# Reading the interface between a minibinder and chorismate mutase

The binder covers a mostly helical surface of an Alteromonadales chorismate mutase, where hydrophobic side chains lie among lysines and arginines. It is a 63-residue minibinder that lays its third helix along this surface, with further contacts from its second helix and an acidic loop.

Target sequence: MLKGFTLIAVTLLSFSAFATPTPSELFSTLNQRLSYMEDVALYKANNNKPIEDIEREKVVIDKASKSAAKVGLDKQSVVGFFQTQISAAKAIQYRYRADLLSQTTSKTPRDLKTVIRPALIKLGKEINTKLALYLNEGGKFTAQDWETFKVTLDSRYLTDTDKQALFNALSKIRLK

Starting binder: QSSERAAIMARILARANDDDEEDADRLFAILKAADDDDDDEDVVELVYILMAEIFINGSPSSQ

The predicted pose of the binder on its target:
């Protein structure tokens, strides 16, 4: 009995050190990145800045899709995922901005230069790294993964429709 | 020019990342000019930087 318990503990350490990311870990990383969108929206509201830049969004989606192909992902299959990540981020920002029209807040956003920008860059890399590792090990997204995704993305400004669009785009990504 | 691109990116980031439209414009110009066949690590890094900048910066409104 006690010897089997020790083997489980060693297995858990090995799993943590070398394991392919789980869907839950990927979804948590995506949610963490989206959690900055209220801070960004508050910054933009305080500085009278627009939320979107359609022309630059197109450029970044194109270049990100081409870069993903270089790591073994099918270029056409990833476009929707980058597009729906941007759409989800904008949905949070627009909906919070709308609340700010009738609600005042004393909240100060996290610092753009030292907290938000570095985190958005780091988490973006982590999402793509985790996704590539998961798919290269034969990973797939199941109906149970949709239920996990839905509860993991916990922004008050994301609807189930927004989450479904993002999950569907994620599920369409293929290796080339 | 990949070392030149990396040096420009490092200098822009080191300037405390003021919300400077000129810096964003320079980085987007570098990204747009990058060859589609370019496997350069600084182009990949630039994609991540500019995706973050899309979240942070909108287009200036028209006059």
């Amino acid at each position: 009995m006690l010897k089997g318990f020790t083997l489980i503990a060693v297995t858990l350490l090995s799993f943590s050190a070398f394991a392919t990311p789980t869907p839950s870990e990927l979804f948590s990383t995506l949610n963490q990145r989206l959690s900055y969108m209220e801070d960004v929206a508050l910054y933009k509201a305080n500085n009278n800045k627009p939320i979107e830049d359609i022309e630059r969004e197109k450029v970044v989606i194109d270049k990100a899709s081409k870069s993903a192909a270089k790591v073994g992902l099918d270029k056409q299959s990833v476009v929707g995922f980058f597009q729906t990540q941007i759409s989800a981020a904008k949905a949070i920002q627009y909906r919070y901005r709308a609340d700010l029209l009738s609600q005042t807040t004393s909240k100060t956003p996290r610092d753009l230069k030292t907290v938000i920008r570095p985190a958005l860059i780091k988490l973006g890399k982590e999402i793509n790294t985790k996704l590539a590792l998961y798919l290269n090990e034969g990973g797939k997204f199941t109906a149970q993964d949709w239920e996990t995704f839905k509860v993991t993305l916990d922004s008050r400004y994301l609807t189930d429709t927004d989450k479904q669009a993002l999950f569907n785009a994620l599920s369409k990504i293929r290796l080339k | 020019q990949s070392s030149e691109r990396a040096a420009i990116m490092a200098r822009i980031l080191a300037r405390a990342n003021d919300d400077d439209e000129e810096d964003a414009d320079r980085l987007f110009a570098i990204l747009k000019a990058a060859d589609d066949d370019d496997d350069d690590e600084d182009v990949v890094e630039l994609v991540y930087i500019l995706m973050a900048e899309i979240f942070i910066n909108g287009s200036p409104s028209s006059q």

All structures and binding outcomes here are predicted by computation, not measured. Mutations are always in the binder, and each trial is compared with the reference, the best design up to that point.

## Trial 1: V47G/M51I

After V47G/M51I, predicted affinity for the target is lower. In the reference, these helix 3 residues both pack on the target, V47 on K63 and A64, and M51 on V60 and F82. The variant has no reliable pose. Glycine removes a side chain and tends to destabilize helices, while isoleucine lacks methionine's reach, so either could be responsible.

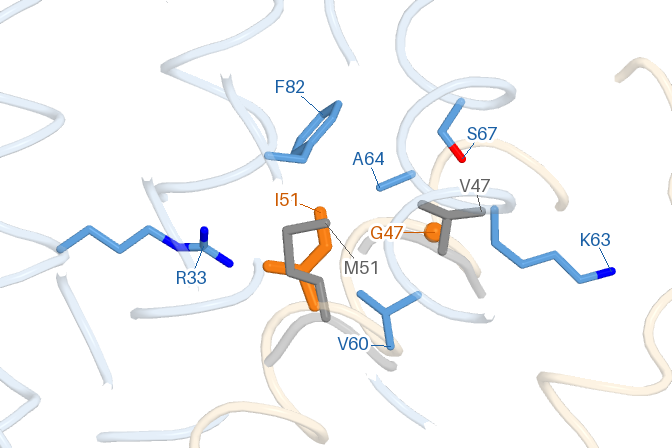
V47G/M51I near target K63, A64, V60 and F82, with old side chains gray, new ones orange and target residues blue. The close-ups each come from a single predicted structure, whose polar contacts are dashed; the text follows the consensus of the predictions, so the two can differ.

## Trial 2: D20P

D20P is expected to leave binding about as it is. The loop aspartate has no lasting target contact, and proline only grazes target R117. This peripheral position seems to tolerate losing its charge, and the reference stays.

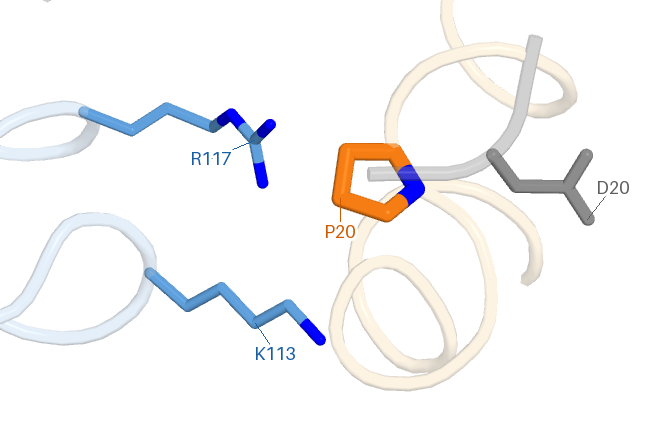
D20P with target K113 and R117.

## Trial 3: D35K/E45D/F55Y

What D35K/E45D/F55Y does to predicted binding is essentially nothing, so it is not kept. Loop position 35 makes no steady contact either way. In helix 3, D45 retains the glutamate's salt bridge to target K125 and adds packing on I121.

Binder F55 sits among target R33, M37, I86, A89 and L120, with backbone hydrogen bonds to K44 and Q93. In the variant the pose shifts, and tyrosine lies against target K44, I51, E52, E57, I86 and K90. Its hydroxyl may suit these more polar surroundings.

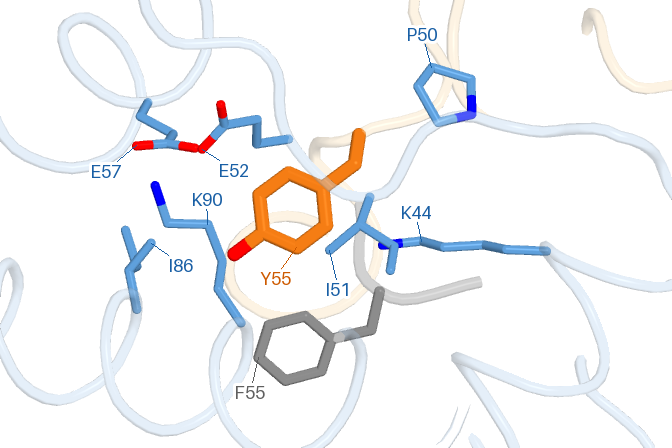
F55Y with target K44, I51, E52, E57, I86 and K90, the old binder laid onto the new pose.

## Trial 4: D37N/G58E/S61K

Following D37N/G58E/S61K, the modelled complex is less stable. All three are loop positions, and the variant cannot be placed with confidence. Binder D37 and S61 have no steady contacts, while G58 brushes target K44 and the loop from P50 to D53. Glutamate might crowd that loop or repel its acidic residues, though G58E is not tested alone.

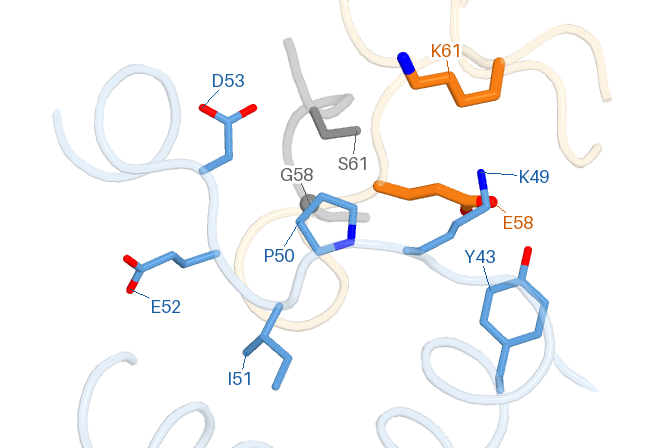
G58E/S61K near target Y43 and K49 through D53, the variant laid onto the earlier pose.

## Trial 5: I54Y/F55W

With I54Y/F55W, predicted affinity drops. Binder I54 packs on target R56, E57 and V60, next to the F55 pocket at the end of helix 3. Enlarging both neighbors may exceed the room available, but the variant gives no dependable pose to check this against.

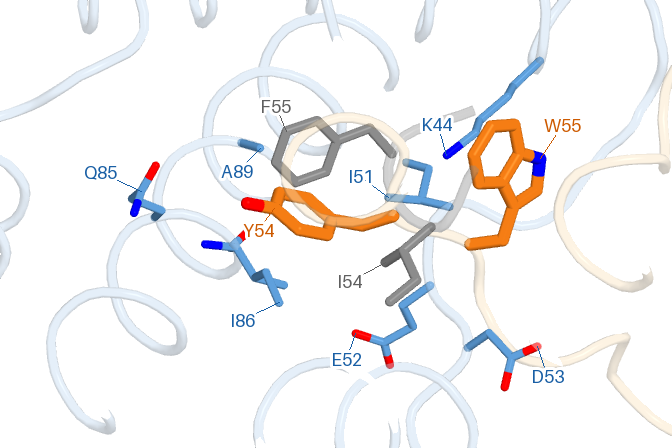
I54Y/F55W near target K44, I51, Q85, I86 and A89, the variant laid onto the earlier pose.

## Trial 6: D40S

D40S is expected to improve binding, and it becomes the reference. The loop aspartate has no steady partner, and serine only skims target K70. Elsewhere, binder P60 gains packing on target R56. These contacts explain little, though removing a charge from a run of aspartates may ease repulsion within the binder.

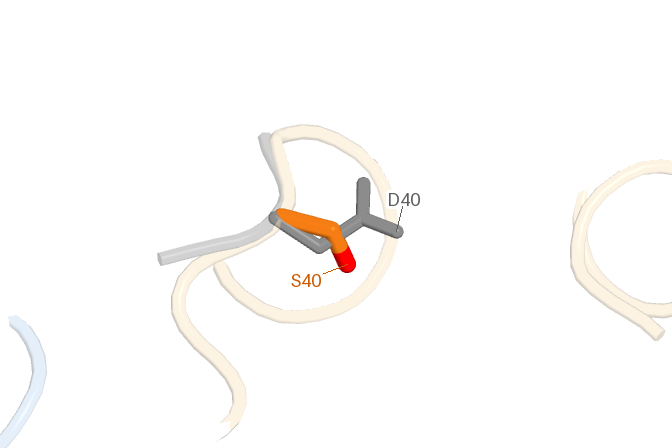
D40S, with no target residue close enough to be drawn.

## Trial 7: D36Q/P60K

The predicted effect of D36Q/P60K is to reduce binding. Binder D36, in the acidic loop, forms salt bridges with target K63 and K66, whereas glutamine only packs on K66. In the tail, lysine loses proline's contact with target R56. The lost charge pairing plausibly outweighs any relief from D36's closeness to target D62, but both mutations could contribute.

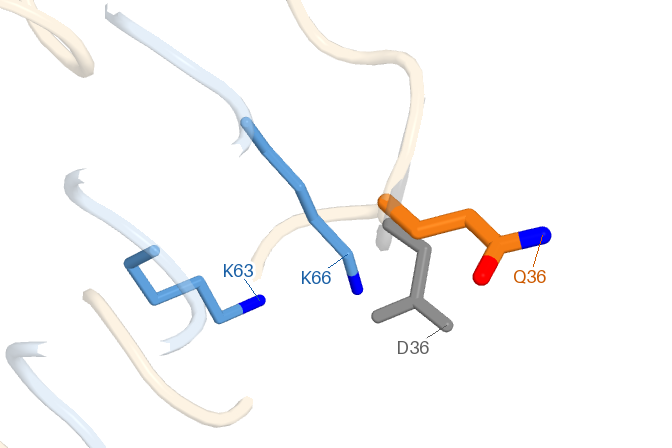
D36Q with target K63 and K66.

## Trial 8: E45Q/I54L/P60V

E45Q/I54L/P60V makes the modelled complex less stable. Glutamine reduces the salt bridge with target K125 to a hydrogen bond. Leucine keeps isoleucine's partners, target R56, E57, V60 and I86, while the valine in the tail leaves target R56 and barely reaches D53. The lost charge is a reasonable suspect, although leucine's shape or the tail could also matter.

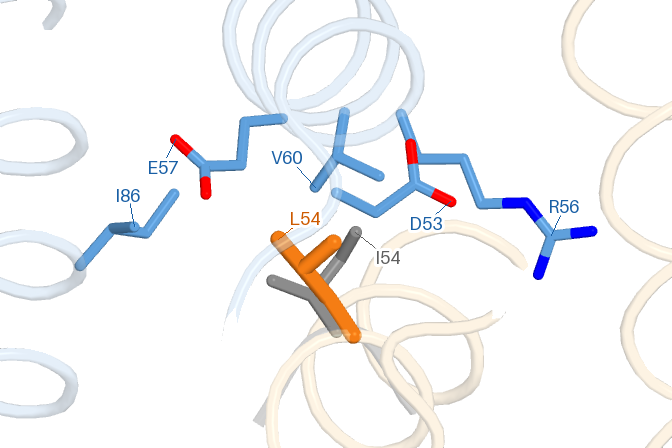
I54L with target D53, R56, E57, V60 and I86.

## Trial 9: A16L/Y48V

After A16L/Y48V, predicted affinity is higher, and both mutations are carried forward. The loop alanine hardly touches target K113, while leucine packs on R117, whose long side chain offers some nonpolar surface. In helix 3, valine gives up tyrosine's hydrogen bond to target N128, keeps G124 and K125, and adds I121. The new packing may outweigh that bond and a few contacts lost elsewhere, though neither mutation can be credited alone.

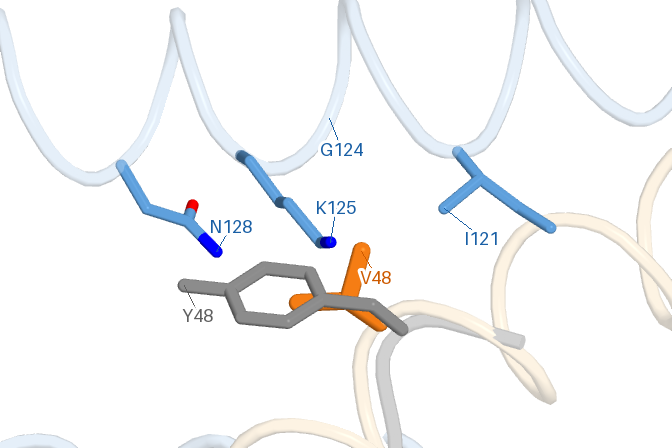
Y48V with target I121, G124, K125 and N128.

## Trial 10: I54Q/F55L

I54Q/F55L is expected to weaken binding greatly. Glutamine puts a polar group where isoleucine meets target V60 and I86, and leucine offers less surface than phenylalanine to the pocket around target M37 and A89. No convincing pose emerges, so poorer hydrophobic packing is only an inference.

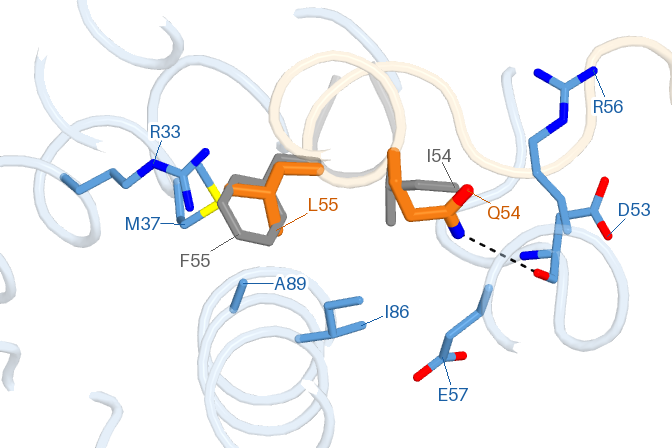
I54Q/F55L with target R33, M37, R56, E57, I86 and A89.

## Trial 11: E21D/I54V/N57S

What E21D/I54V/N57S does to predicted binding is improve it, making this the new reference. In helix 2, position 21 switches its salt bridge from target K49 to R56. Valine keeps all of isoleucine's partners with less bulk. Just past helix 3, asparagine's glancing contacts give way to serine's hydrogen bond with target R56 and a backbone hydrogen bond to K44.

Binder D18 also gains a backbone hydrogen bond to target Y43, while G58 loses one to target P50. Shorter side chains may let this region settle more snugly.

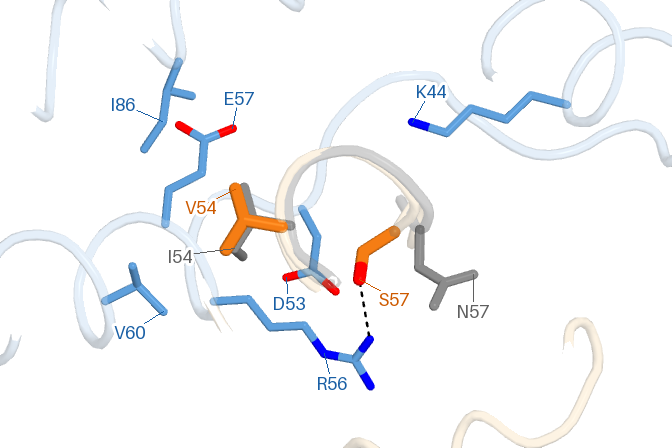
I54V/N57S with target K44, D53, R56, E57, V60 and I86.

## Trial 12: E41P/V44Q

Following E41P/V44Q, the modelled complex is about equally stable, and the reference is unchanged. Neither original residue, both early in helix 3, holds a steady target contact. Proline adds none and glutamine just brushes target S67, which fits a tolerant edge of the interface.

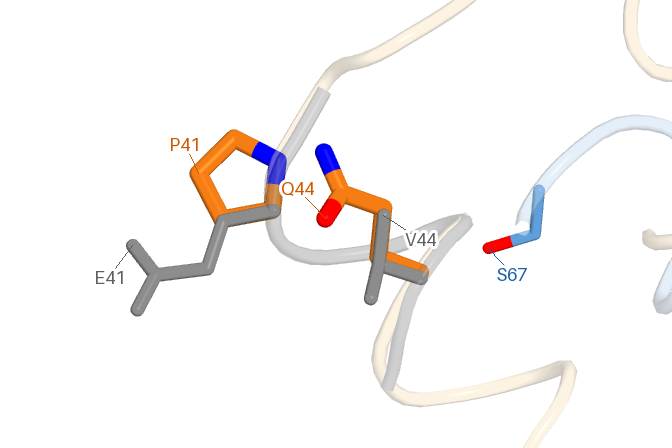
E41P/V44Q with target S67.

## Trial 13: L31F/F55H/I56Y

With L31F/F55H/I56Y, predicted affinity is much lower. Binder L31, in helix 2, packs on target V59 and K63, and binder I56 on target L112, R117 and L120. Both become bulkier, while histidine brings polarity to the largely hydrophobic F55 pocket. The variant has no trustworthy pose, and any of the three could be the cause.

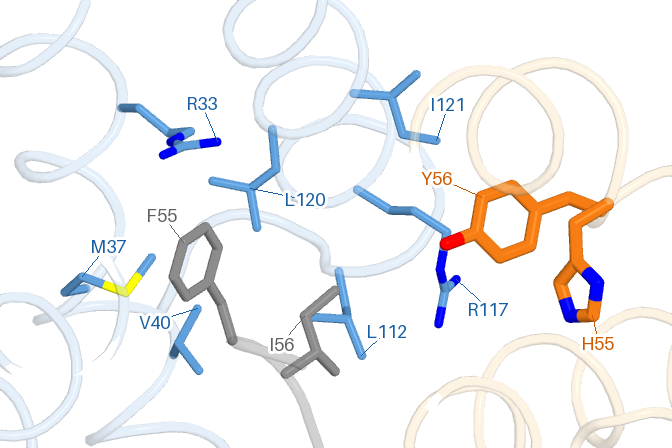
F55H/I56Y near target R33, M37, L112, R117 and L120, the variant laid onto the earlier pose.

## Trial 14: D19K/L31W/D39E

D19K/L31W/D39E is expected to weaken binding sharply. Tryptophan keeps leucine's contact with target K63 but loses V59. In the loops, E39 packs on target K70 as aspartate does, while K19 loses a faint contact with Y43.

Nearby, binder L16 lets go of target R117, and binder D18 of target Y43. The charge reversal may unsettle this loop, and tryptophan may be too large for its site.

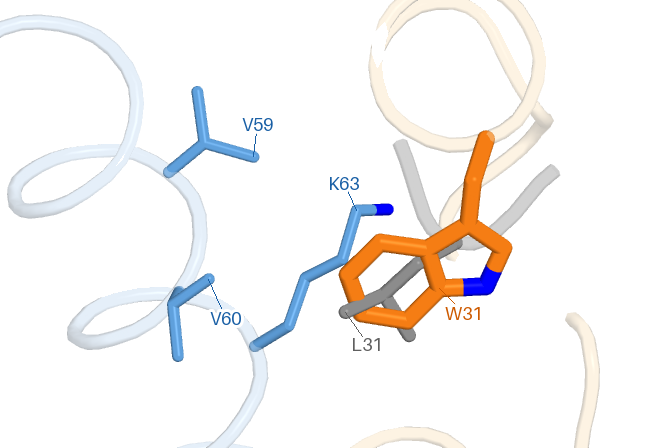
L31W with target V59, V60 and K63.

## Trial 15: I12L/D37E/V44Q

The predicted effect of I12L/D37E/V44Q is to improve binding, and all three join the reference. Position 12, in helix 1, has no steady target contact before or after. E37 and Q44 gain only marginal contacts, with target K70 and S67 respectively, and binder V48 loses target G124. The contacts do not explain the gain, and V44Q also appears in the neutral trial 12.

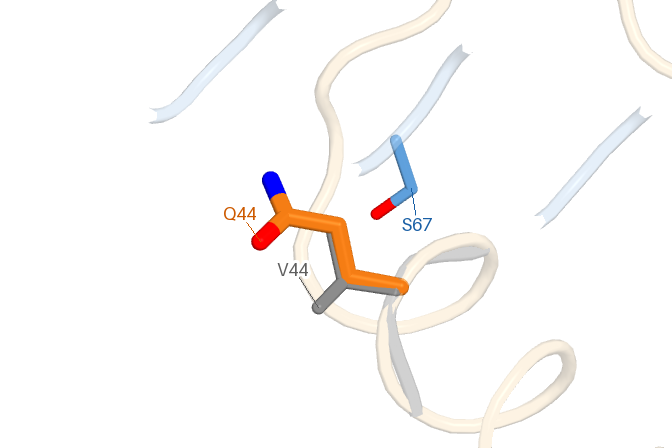
V44Q with target S67.

## Trial 16: D25L/F28Y/V48A

D25L/F28Y/V48A leaves the modelled complex far less stable. In helix 2, leucine forfeits the salt bridge to target R56, and tyrosine loses phenylalanine's packing on R56 and V59. Binder A34 and D36 also lose their bonds to target K63, while helix 1 picks up target E55 and V59.

Alanine at 48 still touches target I121 and K125 and adds G124, so disruption around helix 2 looks the likelier cause.

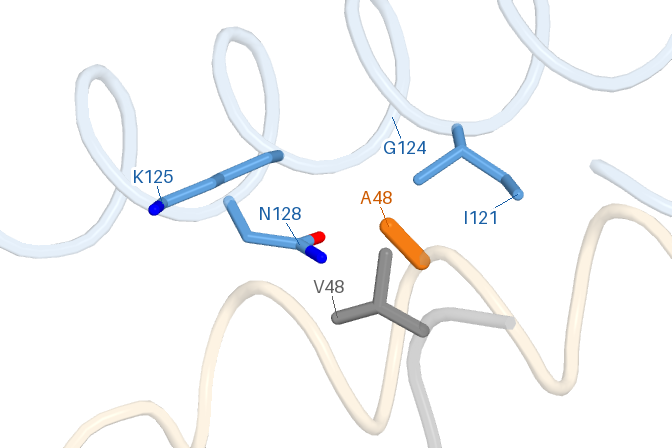
V48A with target I121, G124, K125 and N128.

## Trial 17: A52H/E53N/S57I

After A52H/E53N/S57I, predicted affinity falls steeply, and no pose can be assigned reliably. Binder A52 lies against target L120 and I121, where histidine may not fit. Asparagine lacks the charge for E53's salt bridge to target R117, and isoleucine lacks the hydroxyl that lets S57 bond to target R56. Their separate costs are unknown.

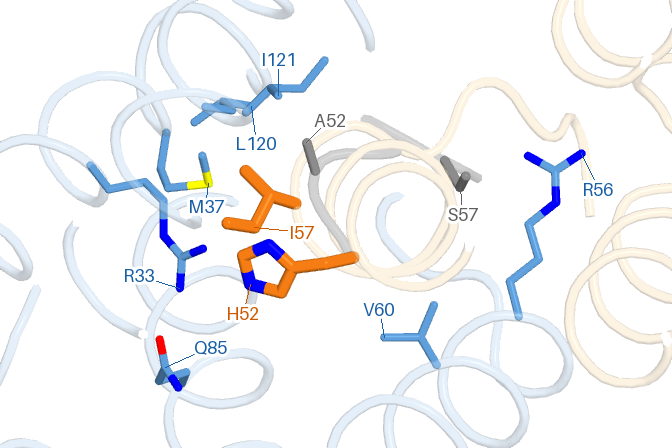
A52H/S57I near target R33, R56, L120 and I121, the variant laid onto the earlier pose.

## Trial 18: L31F/K32Q/V47I

L31F/K32Q/V47I is expected to weaken binding substantially. Phenylalanine loses target V59, though it packs on K63 and bonds to it through the backbone. Glutamine preserves lysine's contacts with target V59 and K63. Isoleucine keeps only A64 of valine's target partners K63, A64 and S67.

Binder D21 also loses its salt bridge to target R56. The extra bulk may keep helices 2 and 3 from seating well.

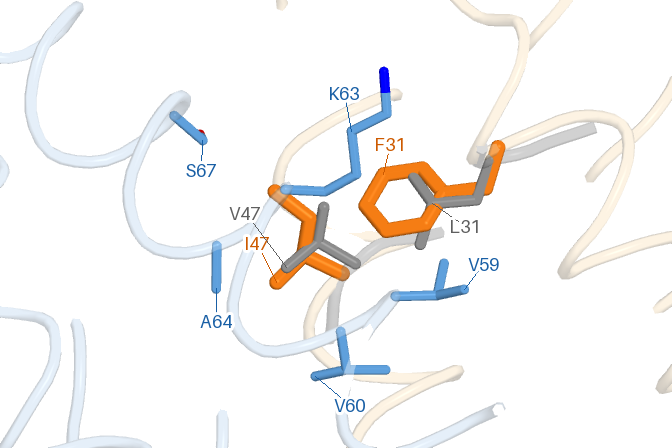
L31F/V47I with target V59, V60, K63, A64 and S67.

## What the predictions favor

The best design is the one from trial 15, carrying I12L/A16L/E21D/D37E/D40S/V44Q/Y48V/I54V/N57S. Its predicted binding is far better than the starting binder's, with a confidently modelled interface.

Final binder: QSSERAAIMARLLARLNDDDDEDADRLFAILKAADDEDDSEDVQELVVILMAEVFISGSPSSQ

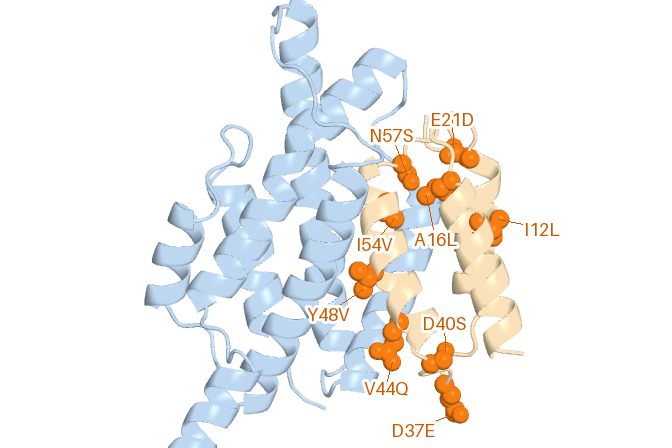
The final complex, with the target pale blue, the binder pale orange and side chains that differ from the start as orange spheres.

The predictions favor a closely fitted hydrophobic face on binder helix 3: valines at 47, 48 and 54, alanine at 52, methionine at 51, and isoleucines at 49 and 56. Binder F55 fills the pocket around target M37, I86, A89 and L120, and the only replacement that holds level is tyrosine, in a shifted pose. In helix 2, binder F28 and L31 cover target V59.

Around this core, the models favor acidic binder residues facing the target's positive charges: D21 and D25 for R56, D36 for K63 and K66, E45 for K125, and D18 and E53 for R117. Binder S57 adds hydrogen bonds and L16 adds peripheral packing. Acid without a partner can be dispensable, as D20P and D40S suggest.

The changes to avoid are aromatics at binder 31, large or polar residues at 52 and 54, glycine or extra bulk at 47, and removal of the paired charges at 25, 36, 45 and 53. Each comes with weaker predicted binding, but always alongside other mutations, so these cautions are not verdicts on single substitutions.